The target was DELTA-thalatoxin-Avl1a-like from Acipenser, possibly a single domain of it.

Target sequence: MNVTIEKLVEETNASRCVGIEITNKSTKIILEHPQTYCFSGSRKNLPLPSIHPGERVVSIFVKTQGAPRGSVGILSYKFNNKRFFLYFSNPFDYVLYTNEFALHIADESVQTDEDLYKVLAFGSLDPLYKKKSVQSDDSSLKLKGEGVQIVATMSASSKPVIKLQFSEDIS

Starting binder sequence: QYNPRRVIKVYKKLKKKSSSKKEIRENMEKFFRKYFYDDVKKDNKDFSKKEQEEILKDHAKYKVDHFIKYLKEEGLFK

Backbone model:
């Protein structure tokens, strides 16, 4: 039986967590060598798998117990000689902050680390970078480049779900 | 990153209830303690009630410091 990312998030025993669903809608491209960086929180699941054409994977990131911070980090996958990055922020304090997320594509050699986090969270990258603060459950980003298209949405909840779709760019 | 409308709205309400900087800070702390209460209990069920209260107190003080830092950067708190 397939369990939805929404149900996994609902069942997670924490006030803050991020559920991420990645769907590989490409016909030929394998998403591989996943990397993560957590500024705060940690990833709940053991190893992330490669995502073959037509496959869907899920992952949960959870706030750290006893800390005044939410779940904030980066998940990335290699495709061909490039890497895409999903930055997410699920804050503990919604008075000062709001949910936000970003998409970026760069060379495969770019590391998923604290330095990249600072740029994705607080800076800007040129090219192939899009960022949005989440205003409602239908907040979305679309990034086109390197022969692919990435579309992602993030919900406004304290336990948001991010759904990301990866495909060849046919235009 | 920051939600300026919400920050200013909360600050104005707390300032209206306060007659000094000390009282403003005390009211901010009360606000964040109430704000985090349910989340701290949920996240720390395996701790004692005393430990949960200490975590809540520490979280509230931490967030008051950040709240005041933001207000100072915006010229709203001296």
């Amino acid at each position: 039986m397939n369990v939805t990312i929404e149900k996994l998030v609902e069942e997670t025993n924490a006030s803050r967590c991020v559920g991420i669903e990645i769907t590989n809608k490409s016909t030929k491209i394998i998403l591989e060598h996943p990397q993560t960086y957590c500024f705060s929180g940690s990833r709940k699941n053991l190893p992330l798998p490669s995502i073959h054409p037509g496959e869907r994977v899920v992952s949960i990131f959870v706030k750290t117990q006893g800390a005044p911070r939410g779940s904030v980090g980066i998940l990335s996958y290699k495709f061909n000689n490039k890497r895409f990055f999903l930055y997410f922020s699920n804050p503990f304090d919604y008075v000062l902050y709001t949910n936000e997320f970003a998409l970026h594509i760069a060379d495969e050699s770019v590391q998923t680390d604290e330095d990249l986090y600072k740029v994705l969270a607080f800076g800007s990258l040129d090219p192939l970078y899009k960022k949005k603060s989440v205003q409602s459950d239908d907040s979305s980003l679309k990034l086109k480049g390197e022969g692919v298209q990435i579309v992602a949405t993030m919900s406004a909840s304290s336990k948001p779900v991010i759904k990301l779709q990866f495909s060849e760019d046919i235009s | 990153q920051y939600n300026p409308r919400r920050v200013i709205k909360v600050y104005k309400k707390l300032k209206k209830k306060s007659s000094s900087k000390k009282e403003i800070r005390e009211n901010m702390e009360k606000f964040f303690r109430k704000y985090f209460y349910d989340d701290v209990k949920k996240d720390n069920k395996d701790f004692s009630k005393k430990e949960q209260e200490e975590i809540l107190k520490d979280h509230a003080k931490y967030k008051v410091d950040h709240f005041i830092k933001y207000l100072k950067e915006e010229g709203l708190f001296k």

All structures and binding changes described here were computed predictions, not measurements.

The first variant, Gln1His, Asp39Ala and Lys42Arg, ranked far worse than the starting binder. Gln1 had rested against target Phe122, while on helix 2 Asp39 had formed a salt bridge with target Arg16 and Lys42 had touched target Ser15. The variant could not be placed reliably, so its contacts offered no explanation.

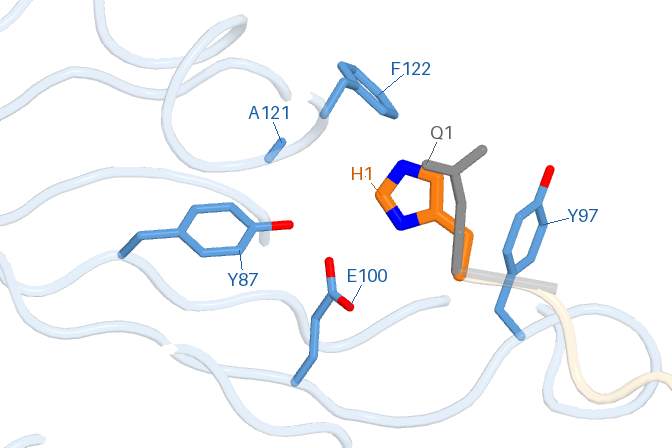
Gln1His near target Tyr97, Glu100 and Phe122, with the old side chain gray, the new one orange and target residues blue. Only one of the repeated predictions is pictured each time, with dashes for its possible hydrogen bonds; the text follows the consensus of the predictions, so the two can differ.

With Arg6Lys, Phe31Pro and Asp43Gly, predicted affinity fell sharply, and no dependable binding position emerged. Binder Arg6 and Phe31 had both contacted target Val95, and Asp43 had tied helix 2 to target Ser15, Lys63 and Gln65. Glycine removed that carboxylate and proline tends to break helices, so either could have been costly.

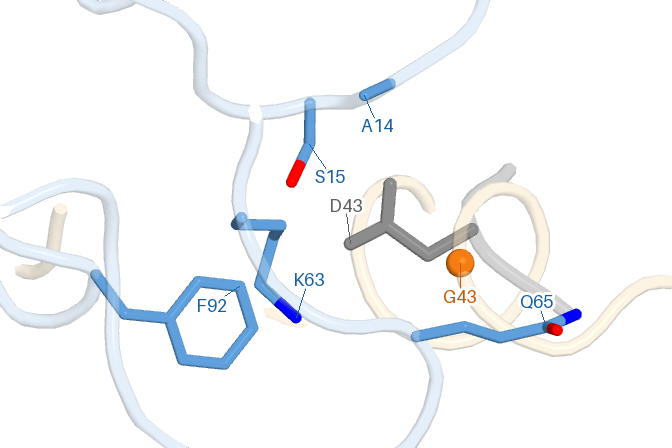
Asp43Gly, overlaid on the earlier design's pose, beside target Ser15, Lys63 and Gln65.

Arg6Leu, Asp46Pro and Tyr62Ile were predicted to impair binding severely. In the starting binder, Arg6 on helix 1 had hydrogen-bonded to the target Tyr94 backbone, loop residue Asp46 had bonded to target Gln65, and Tyr62 on helix 3 had covered target Pro68. Leucine and proline side chains cannot make such bonds, although the new complex was too uncertain to interpret.

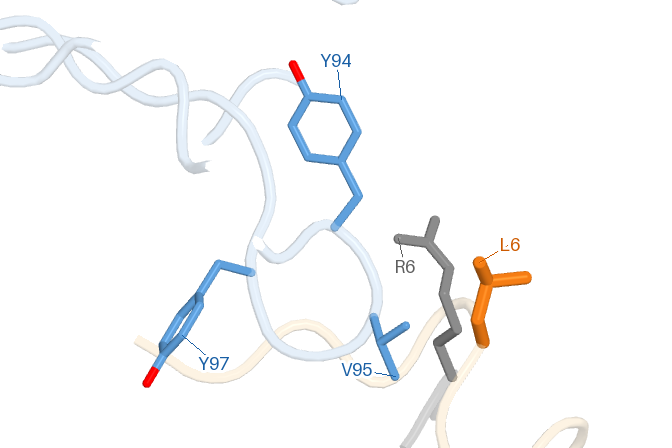
Arg6Leu with target Tyr94, Val95 and Tyr97.

Gln1Gly, Tyr2His and His66Glu ranked better and became the running best. The binder's first residue left target Phe122 and made backbone hydrogen bonds to target Thr98 and Glu100, perhaps helped by glycine's flexibility. His2 kept the old contacts with target Leu96 and Tyr97. On helix 3, Glu66 settled against that same pair, which histidine had only grazed, and hydrogen-bonded to the tyrosine. Together these gains may have outweighed its closeness to the negatively charged target Asp93.

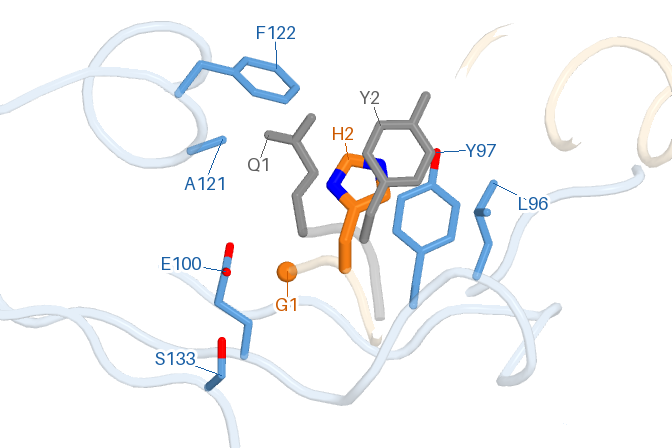
Gln1Gly and Tyr2His among target Leu96, Tyr97, Glu100 and Phe122.

Predicted affinity rose with Arg6Glu, Val7Thr and Asp39Ser, and all three were carried forward. Glu6 still touched target Val95 despite the charge reversal. Thr7, similar to valine in shape but bearing a hydroxyl, stayed against target Leu96 and added hydrogen bonds to the target Val95 backbone, which plausibly secured helix 1. Ser39 remained against target Phe92 but gave up the salt bridge to target Arg16, showing that it was dispensable in this combination.

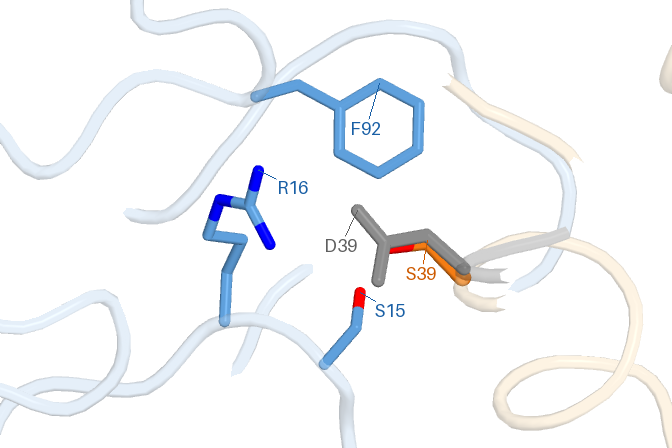
Asp39Ser beside target Ser15, Arg16 and Phe92.

The variant carrying Asn3Leu, Asp46Gly and Phe67Tyr was expected to be a much weaker binder. Asn3 had gripped the backbone of target Tyr94 and Leu96, whereas Leu3 found no lasting contact, and binder Gly1 lost its hydrogen bonds too. Gly46 released target Gln65, while Tyr67 on helix 3 kept target Leu96 and reached target Val95. A loosened N-terminus probably contributed.

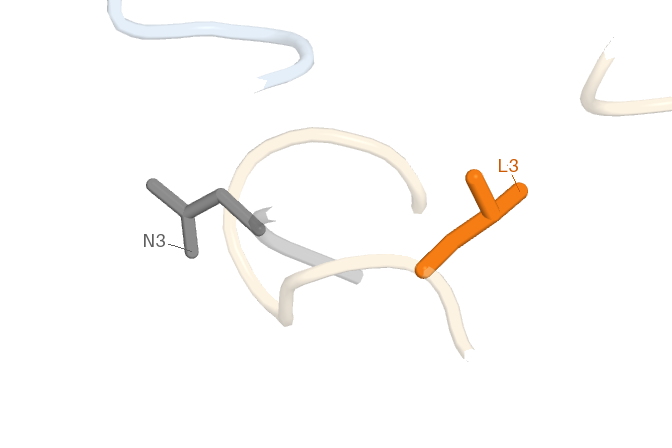
Asn3Leu, with the old binder overlaid on the new pose and no target residue near enough to draw.

Phe31Tyr, Tyr35Trp and Phe47Thr ranked far worse and yielded no trustworthy complex. The binder's rings at 31 and 35 had both met target Val95, while loop residue Phe47 had only brushed target Gln65. Extra polarity or bulk may have fitted poorly around the small, hydrophobic valine.

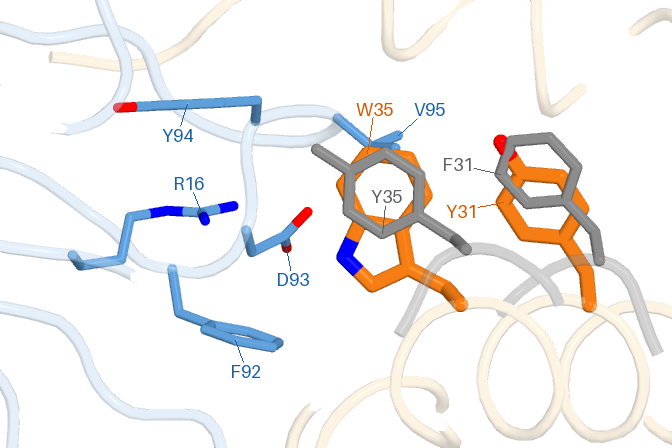
Tyr35Trp and Phe31Tyr near target Phe92, Asp93, Tyr94 and Val95.

Asn3Glu, Lys63Asn and Glu66Asp lowered predicted affinity greatly, leaving the binder's placement unresolved. The edits replaced the well-connected Asn3, removed the charge that paired binder Lys63 with target Asp93, and shortened the side chain that had reached target Tyr97. A more negative surface may have suited the region around that aspartate poorly.

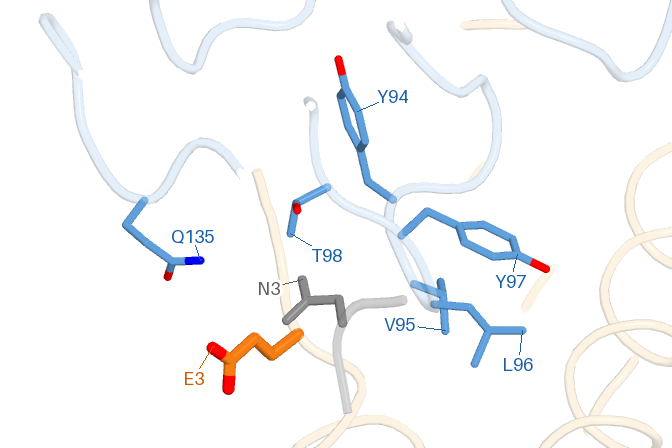
Asn3Glu alongside target Tyr94 through Thr98.

Combining Asn44Ser, Lys63Glu and Phe67Tyr was predicted to weaken binding substantially. On helix 2, the shorter Ser44 lost asparagine's hydrogen bond to the target Gly66 backbone. Binder Glu63 faced target Asp93 with a like charge, presumably turning attraction into repulsion. Tyr67 touched target Leu96 as phenylalanine had.

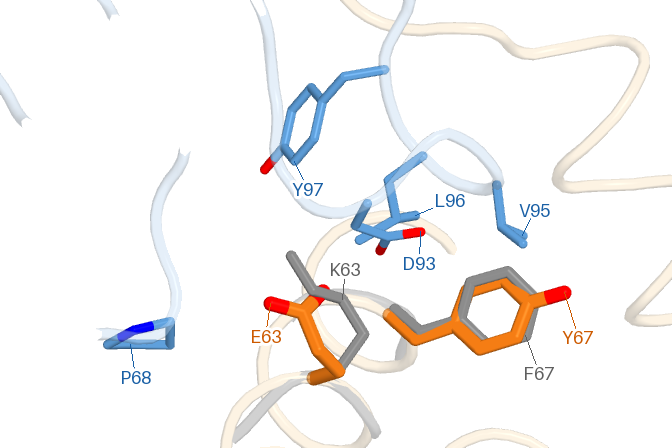
Binder Lys63Glu and Phe67Tyr with target Pro68, Asp93 and Leu96.

His2Asn, Tyr35Phe and Phe67Tyr ranked far below the running best. His2 had bonded to the target Leu96 backbone and leaned on target Tyr97, but Asn2 only skimmed them. Phe35 kept target Val95 but, lacking a hydroxyl, lost the bond to the target Tyr94 backbone. Tyr67 lay against target Val95 and Leu96. Binder Gly1, Asn44 and Asp46 also lost hydrogen bonds, suggesting a wider loosening.

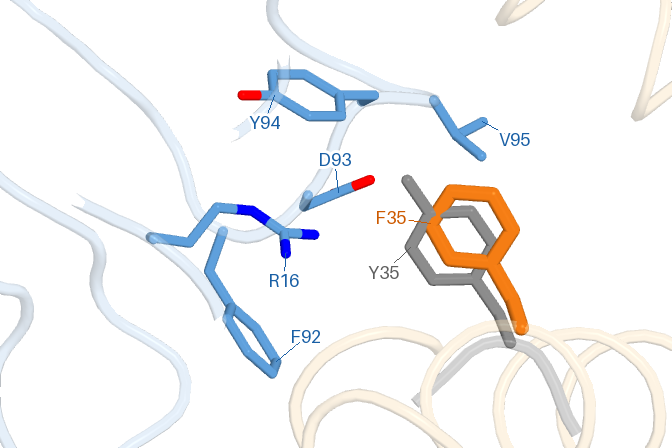
Tyr35Phe near target Asp93, Tyr94 and Val95.

Tyr35Ala, Lys42Glu and Lys63Gly left predicted affinity about the same and were not kept. Ala35 and Gly63 nearly lost contact with the target, while Glu42 formed a salt bridge with target Lys159, where lysine had faced a like charge. That gain may have offset the losses. Neither binder Tyr35 nor binder Lys63 was indispensable here, so their lost contacts alone may not explain the earlier declines.

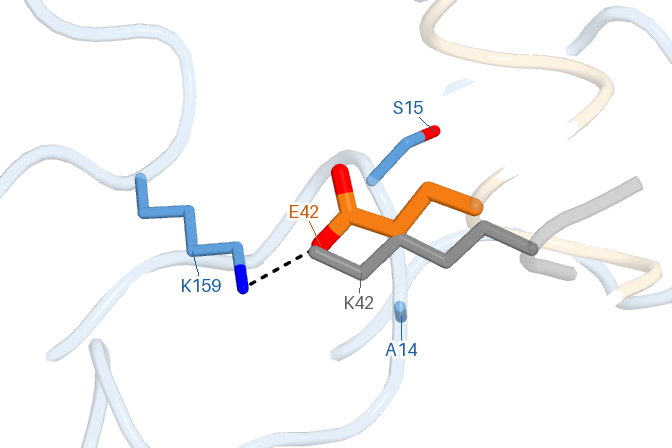
Lys42Glu with target Ala14, Ser15 and Lys159.

Predicted affinity dropped steeply with His2Gly, Lys42Arg and Asp46Glu. Gly2 lost histidine's hold on target Leu96 and Tyr97, Arg42 scarcely reached target Ser133, and Glu46 traded target Gln65 for a salt bridge with target Lys132. These new partners suggested that the binder had shifted, and the added salt bridge did not compensate.

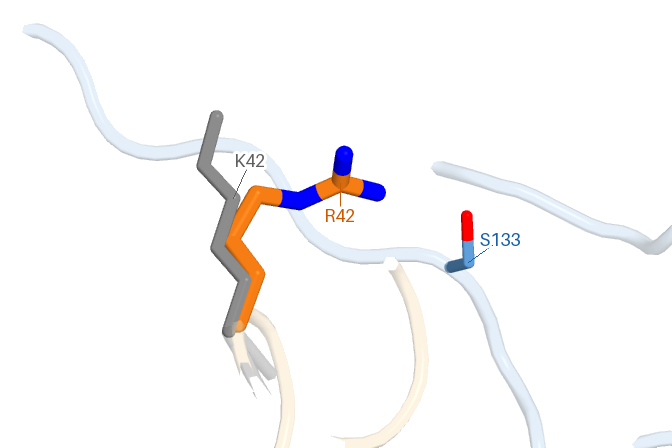
Lys42Arg near target Ser133, with the old binder overlaid on the new pose.

Asn3His, Tyr35Phe and Asp43Glu were expected to give a far weaker binder. No credible arrangement emerged, but all three original residues had hydrogen-bonded to the target backbone. Glutamate preserved the charge at binder position 43, so any harm there would more likely have come from its extra length.

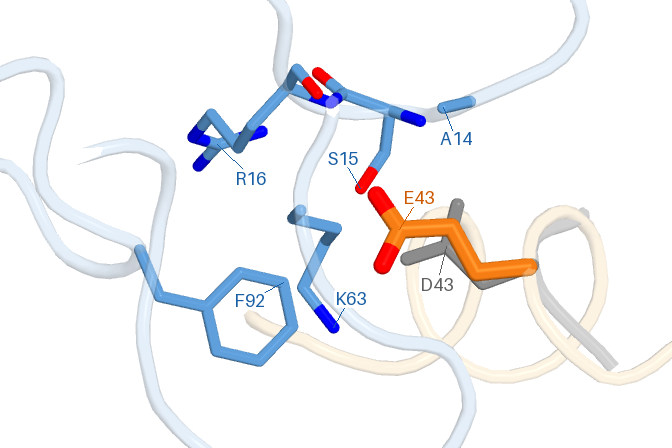
Asp43Glu, overlaid on the earlier design's pose, near target Ser15, Arg16 and Lys63.

The variant with Asn3Lys, Lys42Tyr and Asp46Glu ranked much worse. Contacts at the edited positions did not explain this: Lys3 retained the backbone bonds, Tyr42 lay along target Asn13 to Ser15, and Glu46 still bonded to target Gln65. Hydrogen bonds lost elsewhere, at binder Thr7 and Asn44, may have mattered.

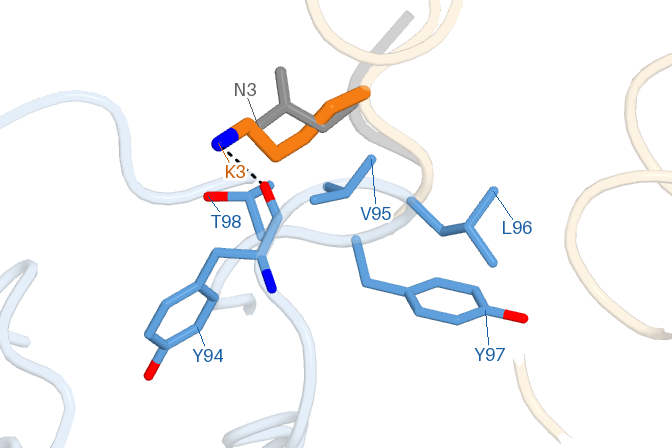
Asn3Lys alongside target Tyr94, Leu96, Tyr97 and Thr98.

Lys42His, Asp43Gln and His59Leu were predicted to impair binding heavily. Neutral Gln43 abandoned aspartate's network with target Ser15, Lys63 and Gln65 for target Gly66 and Ala67. On helix 3, His59 had nestled against target Ala67, Pro68 and Phe92, but neither Leu59 nor His42 held a stable contact. This side of the interface appeared to have lost its anchors.

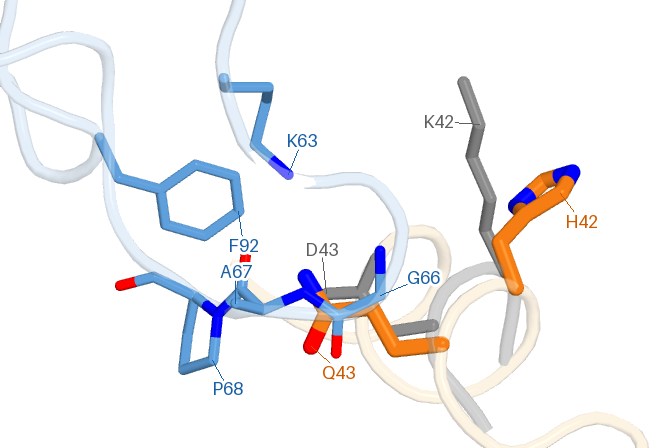
Asp43Gln and Lys42His near target Lys63, Gly66 and Ala67, with the old binder overlaid on the new pose.

With Lys42Val, Tyr62Phe and Tyr70Lys, predicted affinity rose, and the variant became the running best. Val42 removed a positive charge near target Lys159 and made a small hydrophobic contact with target Ala14. Phe62 covered target Pro68 without needing a hydroxyl. On helix 3, Lys70 kept tyrosine's contact with target Leu96 and extended to target Tyr97. Reduced repulsion and added packing could both have helped, though no edit was tested alone.

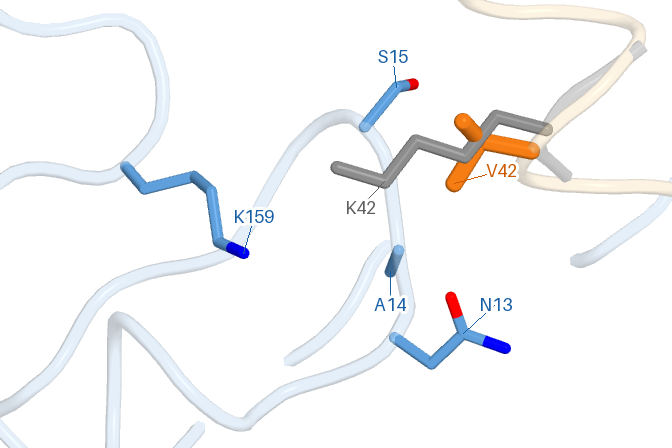
Lys42Val among target Asn13, Ala14, Ser15 and Lys159.

That variant was the best overall and ranked far better than the start, with a confidently predicted interface. It carried Gln1Gly, Tyr2His, Arg6Glu, Val7Thr, Asp39Ser, Lys42Val, Tyr62Phe, His66Glu and Tyr70Lys.

Final binder sequence: GHNPRETIKVYKKLKKKSSSKKEIRENMEKFFRKYFYDSVKVDNKDFSKKEQEEILKDHAKFKVDEFIKKLKEEGLFK

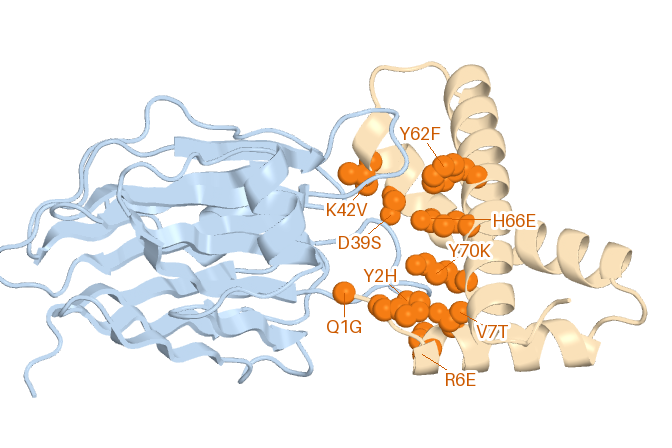
The whole final complex, with the target pale blue, the binder pale orange and side chains that differ from the start as orange spheres.

The predictions favored a binder that held the target loop from Phe92 to Thr98 through both backbone hydrogen bonds and hydrophobic packing. Flexible Gly1 and small, polar Asn3 and Thr7 supplied bonds, while the binder's aromatic Phe31, Phe32, Tyr35, Phe36 and Phe67 surrounded target Phe92, Val95 and Leu96. The long side chains of binder Glu66 and Lys70 reached target Tyr97. At the neighboring target loops, around Ser15 and from Lys63 to Pro68, the favored binder offered short, polar Asp43, Asn44 and Asp46, rings at 59 and 62, and a compact, uncharged residue at 42, where glutamate also appeared tolerable.

The predictions argued against replacing binder Asn3, Asp43 or Asp46, and against Phe67Tyr, since every variant that did so ranked far worse. They also disfavored proline within helix 2, arginine at binder position 42, and an acid at binder position 63 facing target Asp93. Because edits always came in groups, each of these preferences remained an inference.